Engineer: What surface of the target does the binder cover?

Analyst: Mainly a helical face with exposed aromatic, aliphatic and charged side chains, plus some nearby strands. The target is a PIN domain-containing protein from Sulfolobaceae. All structures and binding effects here are computed, not measured.

Engineer: The target sequence is: MHIIFDTSGFLSGLQLSLDRVYTTQEVINEIKDKYSRFNLEIAISSGKVIIMKPSTRSVEKVTKVLNLTKERKLSNTDISVIALALDLQPSIVFTDDLSVQNILKQLGIQFSSVKINKKVEKSFKFKYVCVNCKREFNIDHGECPYCGGKVVKRRIME

The starting design, an 84-residue minibinder, is: NLDDFEEEEKEELEEFKKEVEKVLEELKEKFPNFPDTEDYKLFESYRNIYAKYGNDIEAFVFEKESFYEMLDSLKEILEKLKNQ

Predicted complex (target, then binder):
């Protein structure tokens, strides 16, 4: 089973919890923020992320389906992800984009939600902490309601 | 913003840097010139990544698992070379 990420998967950092993820250069080019870039560079170097070019045949198949379905216009990046999923069957695409999911469904390709997988993996990894009194909160108060100190988002130890 | 980080986090980064730099220097000494191996390619990639991000306290705090995975991978390469 080949796991394929769109851009949202990498913005979440979910690839670090997985053994191997496939994607396209178009997806890689969209990831610009420092933290996502760092995680991505680590994952590419370690072989957890493999960049592949979808075949021209699969790109043409996706384009034909899009023309028939009257979906909103998908980006070249979205097309590249769906086309790669065609090439790498059996495959599953991690995406929260409903238009991408609809096309994947029409092509008989499995998909999974990035938000749901991230929630299960990371639901207990962050808390909001007052830097002064060290109190922890589930809500970003900005300012500690007990002591007035700054409240910041912190990773927590499991 | 650097002012948002606890002194403990800054100290942890400095200890992490010492350990990574020690491992990178040992690896540099143990690899032959211009090897065409996957371990050498990984070493070079991580050296470049460390040069880019290793002084970035914000990245270290928010992506700590990735920083320690890099260190652990470098240590695995070093141990393999020591056992040859």
């Amino acid at each position: 089973m080949h796991i394929i990420f769109d851009t949202s998967g990498f913005l979440s950092g979910l690839q670090l919890s997985l053994d191997r993820v496939y994607t396209t250069q178009e997806v890689i080019n969209e990831i610009k923020d420092k933290y996502s870039r760092f995680n991505l560079e680590i994952a590419i170097s370690s072989g957890k992320v493999i960049i592949m070019k979808p075949s021209t045949r699969s790109v043409e198949k996706v384009t034909k389906v899009l023309n028939l379905t009257k979906e909103r216009k998908l980006s070249n990046t979205d097309i590249s992800v769906i086309a790669l999923a065609l090439d790498l069957q059996p495959s599953i695409v991690f995406t929260d984009d409903l238009s991408v999911q609809n096309i994947l469904k029409q092509l008989g390709i499995q998909f999974s939600s990035v938000k749901i997988n991230k929630k299960v993996e990371k639901s207990f990894k962050f808390k909001y902490v007052c830097v002064n009194c060290k109190r922890e909160f589930n809500i970003d108060h900005g300012e500690c309601p007990y002591c007035g100190g700054k409240v910041v988002k912190r990773r927590i130890m499991e | 913003n650097l002012d948002d980080f606890e002194e403990e986090e800054k100290e942890e980064l400095e200890e992490f840097k010492k350990e990574v730099e020690k491992v990178l220097e040992e690896l540099k000494e143990k690899f032959p010139n211009f090897p065409d191996t996957e371990d050498y390619k990984l070493f070079e990639s991580y050296r470049n990544i460390y040069a880019k991000y290793g002084n970035d306290i914000e990245a270290f705090v928010f992506e700590k698992e990735s920083f320690y995975e890099m260190l652990d991978s470098l240590k695995e390469i070093l141990e393999k070379l020591k056992n040859q």

How does mutating the binder's tyrosine 46 to phenylalanine alter the interaction?

Analyst: It is predicted to be greatly diminished. Tyr46, in helix 2, rests against the target's Ile42 and Ser45. Without its hydroxyl, no reliable complex emerges, though those contacts don't explain why.

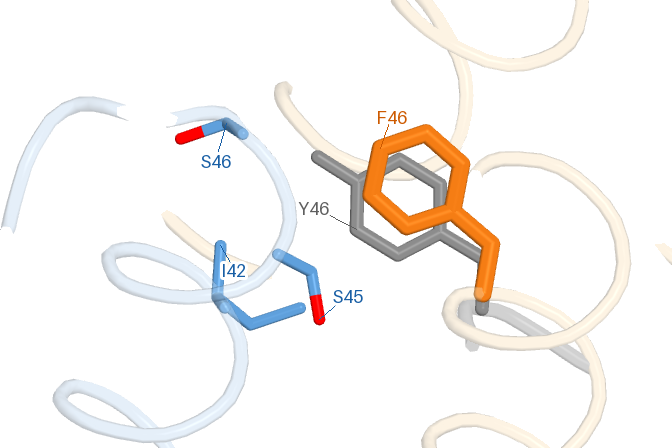
Tyrosine 46 to phenylalanine, overlaid on the earlier pose near Ile42, Ser45 and Ser46, with the old side chain gray, the new orange and target residues blue. Only one of the repeated predictions is pictured each time, with dashes for its possible hydrogen bonds; some don't hold up in repeat predictions, and the text doesn't count them.

Engineer: Would glutamate 69 to phenylalanine raise or lower binding?

Analyst: Raise it, the predictions say. This helix 4 position trades a salt bridge with the target's Lys48 for packing against Ile42 and Lys48. Covering nonpolar surface probably outweighs an exposed charge pair. This becomes the best design so far.

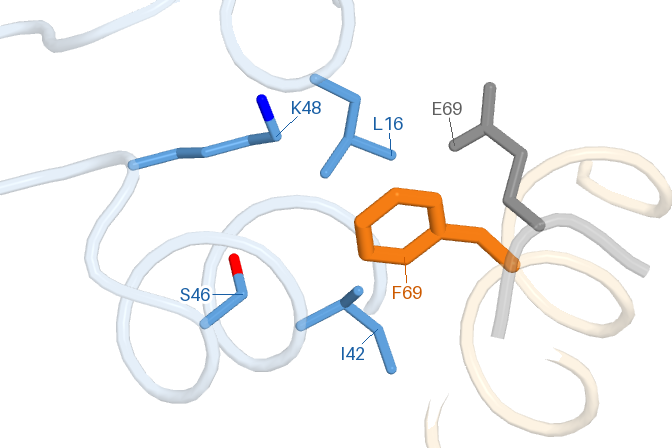
Glutamate 69 to phenylalanine, with target Leu16, Ile42, Ser46 and Lys48.

Engineer: Evaluate serine 66 to methionine: better, worse or equivalent?

Analyst: A worse binder, as modelled. Ser66, in helix 4, touches the target's Phe38 and hydrogen-bonds to Asn39. Methionine loses that bond and reaches Leu16 and Ile42 as well as Phe38, perhaps crowding the site.

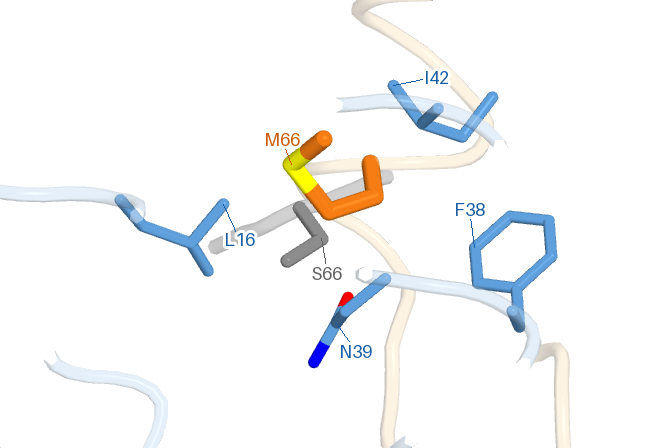
Serine 66 to methionine, with target Leu16, Phe38, Asn39 and Ile42.

Engineer: How would binding shift with serine 66 to glycine?

Analyst: It is not expected to shift. Glycine only grazes the target and also gives up the Asn39 bond, which suggests that methionine's problem is bulk. Serine stays.

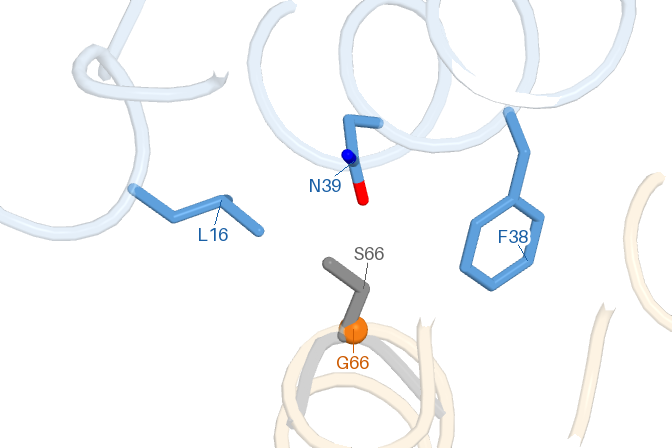
Serine 66 to glycine, overlaid on the new pose, with target Leu16, Phe38 and Asn39.

Engineer: My colleague thinks aspartate 56 to asparagine binds more poorly. Is that true?

Analyst: Yes, the predictions agree. Asp56, in the loop before helix 3, forms a salt bridge with the target's Lys34. Asparagine is similar in size but neutral and hardly meets the lysine, so the charge seems to matter.

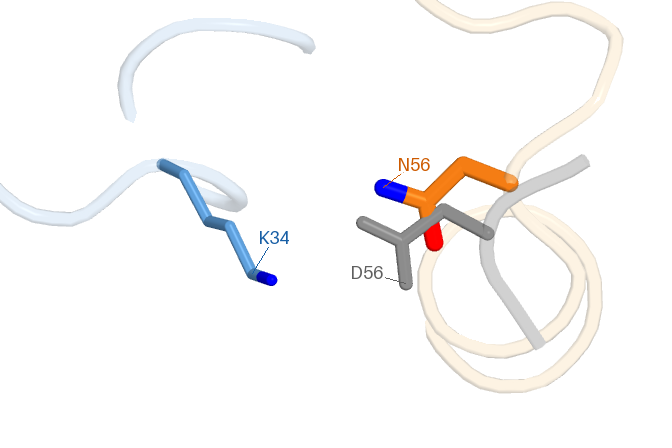
Aspartate 56 to asparagine, with target Lys34.

Engineer: Is lysine 52 to glutamine going to bind worse?

Analyst: No, about equally in the model. Helix 2 loses its salt bridge to the target's Glu41, and the binder's Tyr53 also lets go of Glu41, while its Phe62 gains contact with the target's Arg155. This charge pair looks dispensable, but the mutation isn't kept.

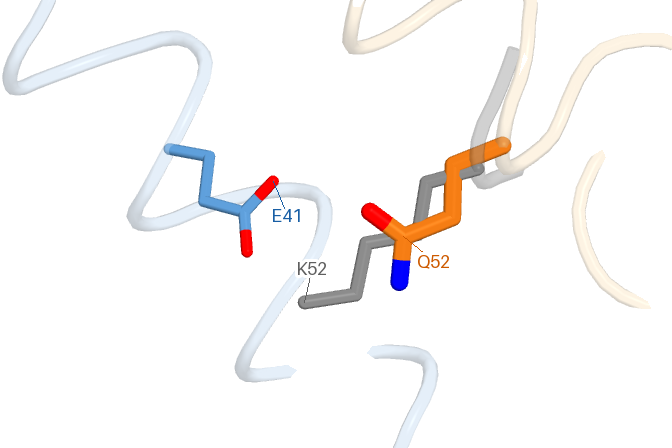
Lysine 52 to glutamine, with target Glu41.

Engineer: What does glutamate 6 to tyrosine do to the interaction?

Analyst: It leaves the predicted strength about the same. This loop glutamate forms salt bridges with the target's Lys134 and Arg154, whereas tyrosine just brushes Val152. The binder's Phe5 settles against the target's Val129, Val131 and Val152, possibly compensating.

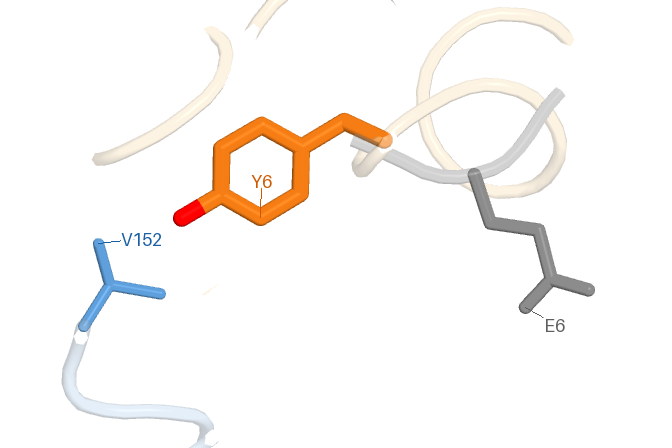
Glutamate 6 to tyrosine, overlaid on the new pose, with target Val152.

Engineer: Would aspartate 4 to glutamate raise or lower binding?

Analyst: Neither, by prediction. Asp4, in the same loop, makes a backbone hydrogen bond with the target's Lys153 but lies near the like-charged Asp140. Glutamate keeps no lasting contact, so this attachment appears to add little overall.

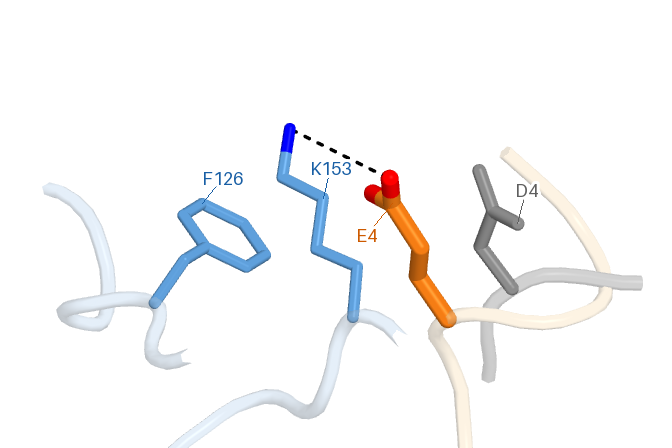
Aspartate 4 to glutamate, overlaid on the new pose, with target Phe126 and Lys153.

Engineer: Is phenylalanine 69 to threonine better, worse or equivalent?

Analyst: Worse, as computed. The ring lies against the target's Ile42 and Lys48, while threonine holds on to neither. It is probably too short, which supports a large nonpolar group here.

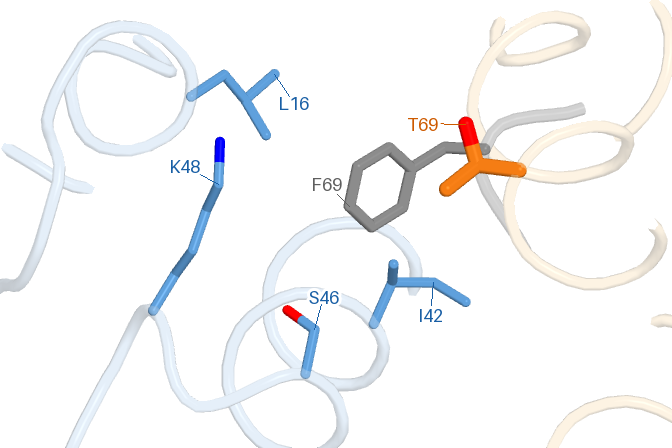
Phenylalanine 69 to threonine, with target Leu16, Ile42, Ser46 and Lys48.

Engineer: How would binding shift with glutamate 9 to aspartate?

Analyst: Predicted binding holds level. Glu9, in helix 1, only skims the target's Lys153, Arg154 and Arg155. The shorter aspartate falls out of reach, with apparently little to lose.

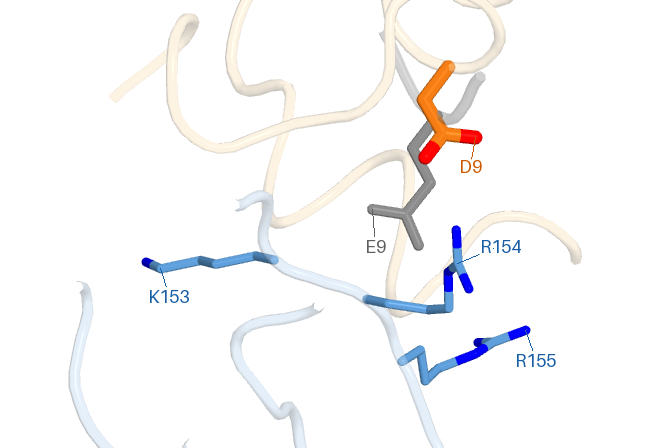
Glutamate 9 to aspartate, with target Lys153, Arg154 and Arg155.

Engineer: Does glutamate 63 to phenylalanine bind more poorly, as my colleague suspects?

Analyst: Yes, that is the prediction. Glu63, in the loop before helix 4, lies against the target's Tyr35 and Phe38, hydrogen-bonds to Asn39 and pairs with Lys122. Phenylalanine keeps the packing and adds Phe124, but that seemingly can't repay the lost polar bonds.

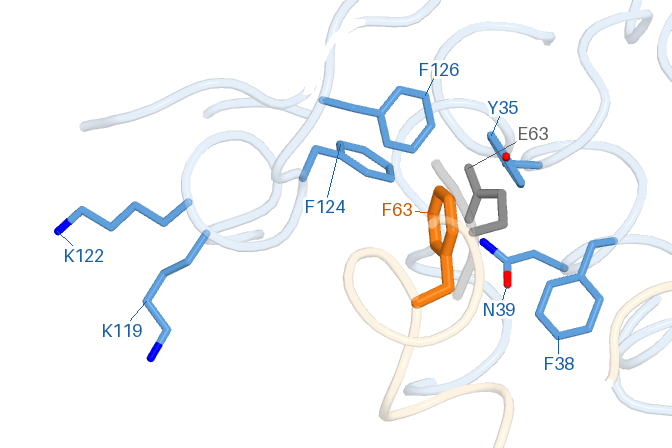
Glutamate 63 to phenylalanine, with target residues including Tyr35, Phe38, Asn39, Lys122 and Phe124.

Engineer: Is aspartate 56 to glutamine going to bind worse?

Analyst: Yes, worse in the model. Glutamine scarcely reaches the target's Lys34, and the binder's Glu58 loses its salt bridge to that lysine too. Both neutral amides fall short, again pointing to the negative charge.

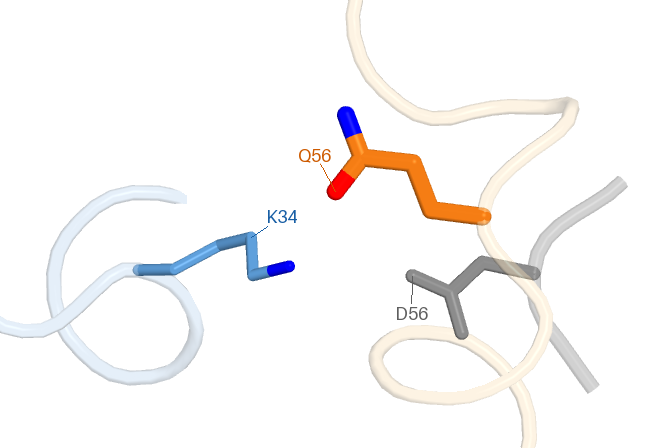
Aspartate 56 to glutamine, with target Lys34.

Engineer: How does isoleucine 49 to valine alter the interaction?

Analyst: It is predicted to be diminished. From helix 2, Ile49 spans the target's Phe38, Glu41 and Ile42. Valine, one carbon smaller, retains only Phe38 and probably leaves a gap.

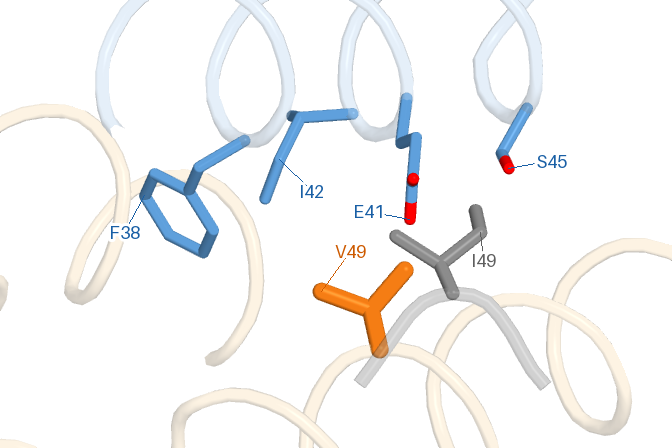
Isoleucine 49 to valine, with target Phe38, Glu41, Ile42 and Ser45.

Engineer: Would glutamate 6 to arginine raise or lower binding?

Analyst: Neither is expected. Reversing the charge removes the salt bridges to the target's Lys134 and Arg154, arginine finds no stable partner, and the binder shifts position. As with tyrosine, those bridges seem optional.

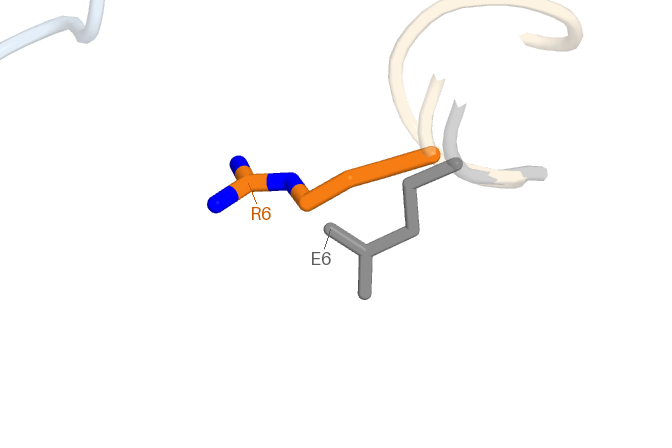
Glutamate 6 to arginine, overlaid on the new pose, with no target residue close enough to draw.

Engineer: Evaluate alanine 59 to valine.

Analyst: A better binder, by prediction. Ala59, in helix 3, touches only the target's Tyr35. Valine also reaches Lys34 and Phe38, plausibly filling spare room between them. It joins Phe69 in the best design so far.

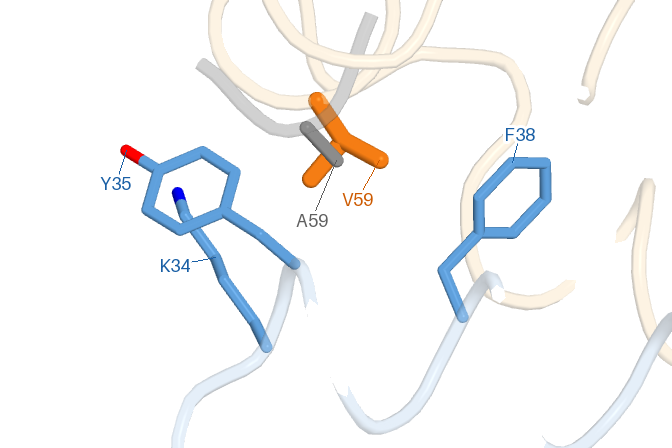
Alanine 59 to valine, with target Lys34, Tyr35 and Phe38.

Engineer: With Val59 in place, how would serine 66 to glycine shift binding?

Analyst: Again, little change is predicted. The bond to the target's Asn39 goes, while the binder's Tyr46 gains a hydrogen bond to the backbone of the target's Ile42. Either small residue seems acceptable, and serine stays.

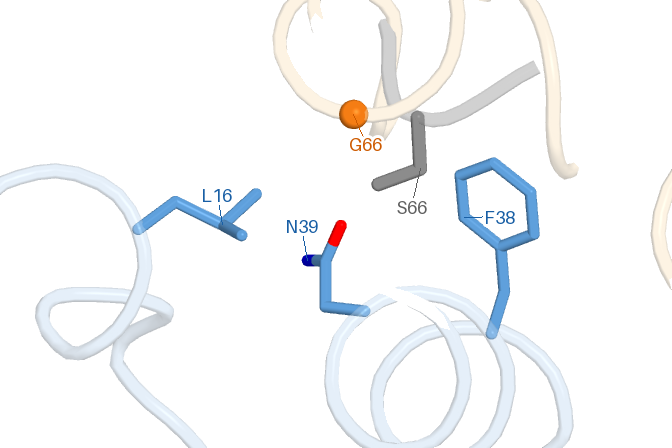
Serine 66 to glycine in the Val59 design, with target Leu16, Phe38 and Asn39.

Engineer: My colleague expects valine 59 to tryptophan to bind more poorly. Do you agree?

Analyst: Yes, it is predicted to be far worse. Valine nestles among the target's Lys34, Tyr35 and Phe38, but tryptophan yields no trustworthy placement of the binder. The space is presumably too small for its double ring.

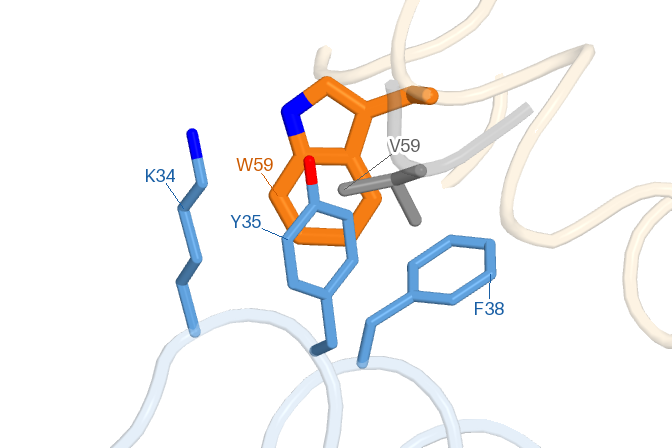
Valine 59 to tryptophan, with target Lys34, Tyr35 and Phe38.

Engineer: Is leucine 42 to aspartate going to bind worse?

Analyst: Yes, worse as modelled. The binder's Leu42, in helix 2, leans on the target's Ser45. Aspartate makes only faint contact, probably because a short, charged group can't replace leucine's nonpolar surface.

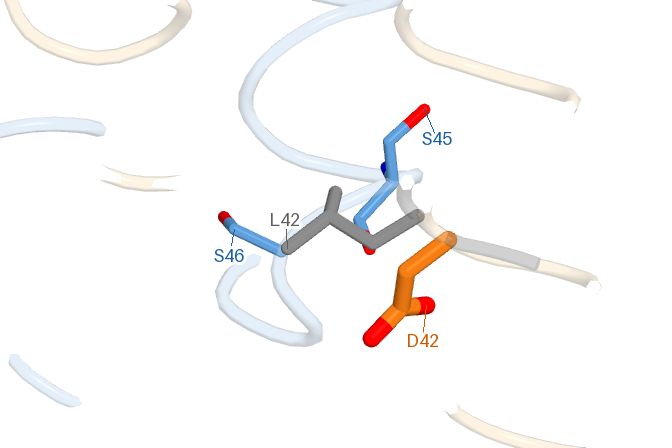
Leucine 42 to aspartate, with target Ser45 and Ser46.

Engineer: Which design is best overall?

Analyst: The one carrying glutamate 69 to phenylalanine and alanine 59 to valine. It is predicted to bind far better than the start, with a confidently modelled interface.

Its sequence is: NLDDFEEEEKEELEEFKKEVEKVLEELKEKFPNFPDTEDYKLFESYRNIYAKYGNDIEVFVFEKESFYFMLDSLKEILEKLKNQ

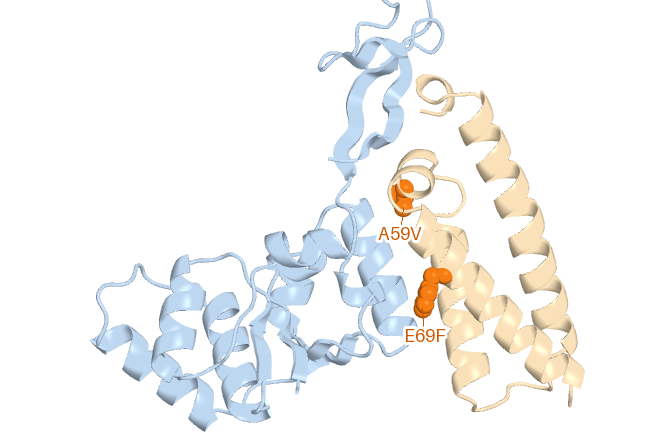
The final complex, with the target pale blue, the binder pale orange and the side chains that differ from the start as orange spheres.

Engineer: So what does this target want from a binder?

Analyst: The predictions favor close, well-sized packing along the target helix from Lys34 to Ser46. On the binder, that means valine at 59 against the target's Lys34, Tyr35 and Phe38, isoleucine at 49 across Phe38 and Ile42, and phenylalanine at 69 over Leu16, Ile42, Ser46 and Lys48. Tyr46 should keep its hydroxyl, and Leu42 its nonpolar contact.

They also favor the binder's Asp56 facing the target's Lys34, and its Glu63 beside the target's Asn39. Binder positions 4, 6, 9 and 52 tolerate the mutations tried. Avoid bulk at 59 and 66, smaller side chains at 49 and 69, aspartate at 42, and losing the negative charge at 56 or 63.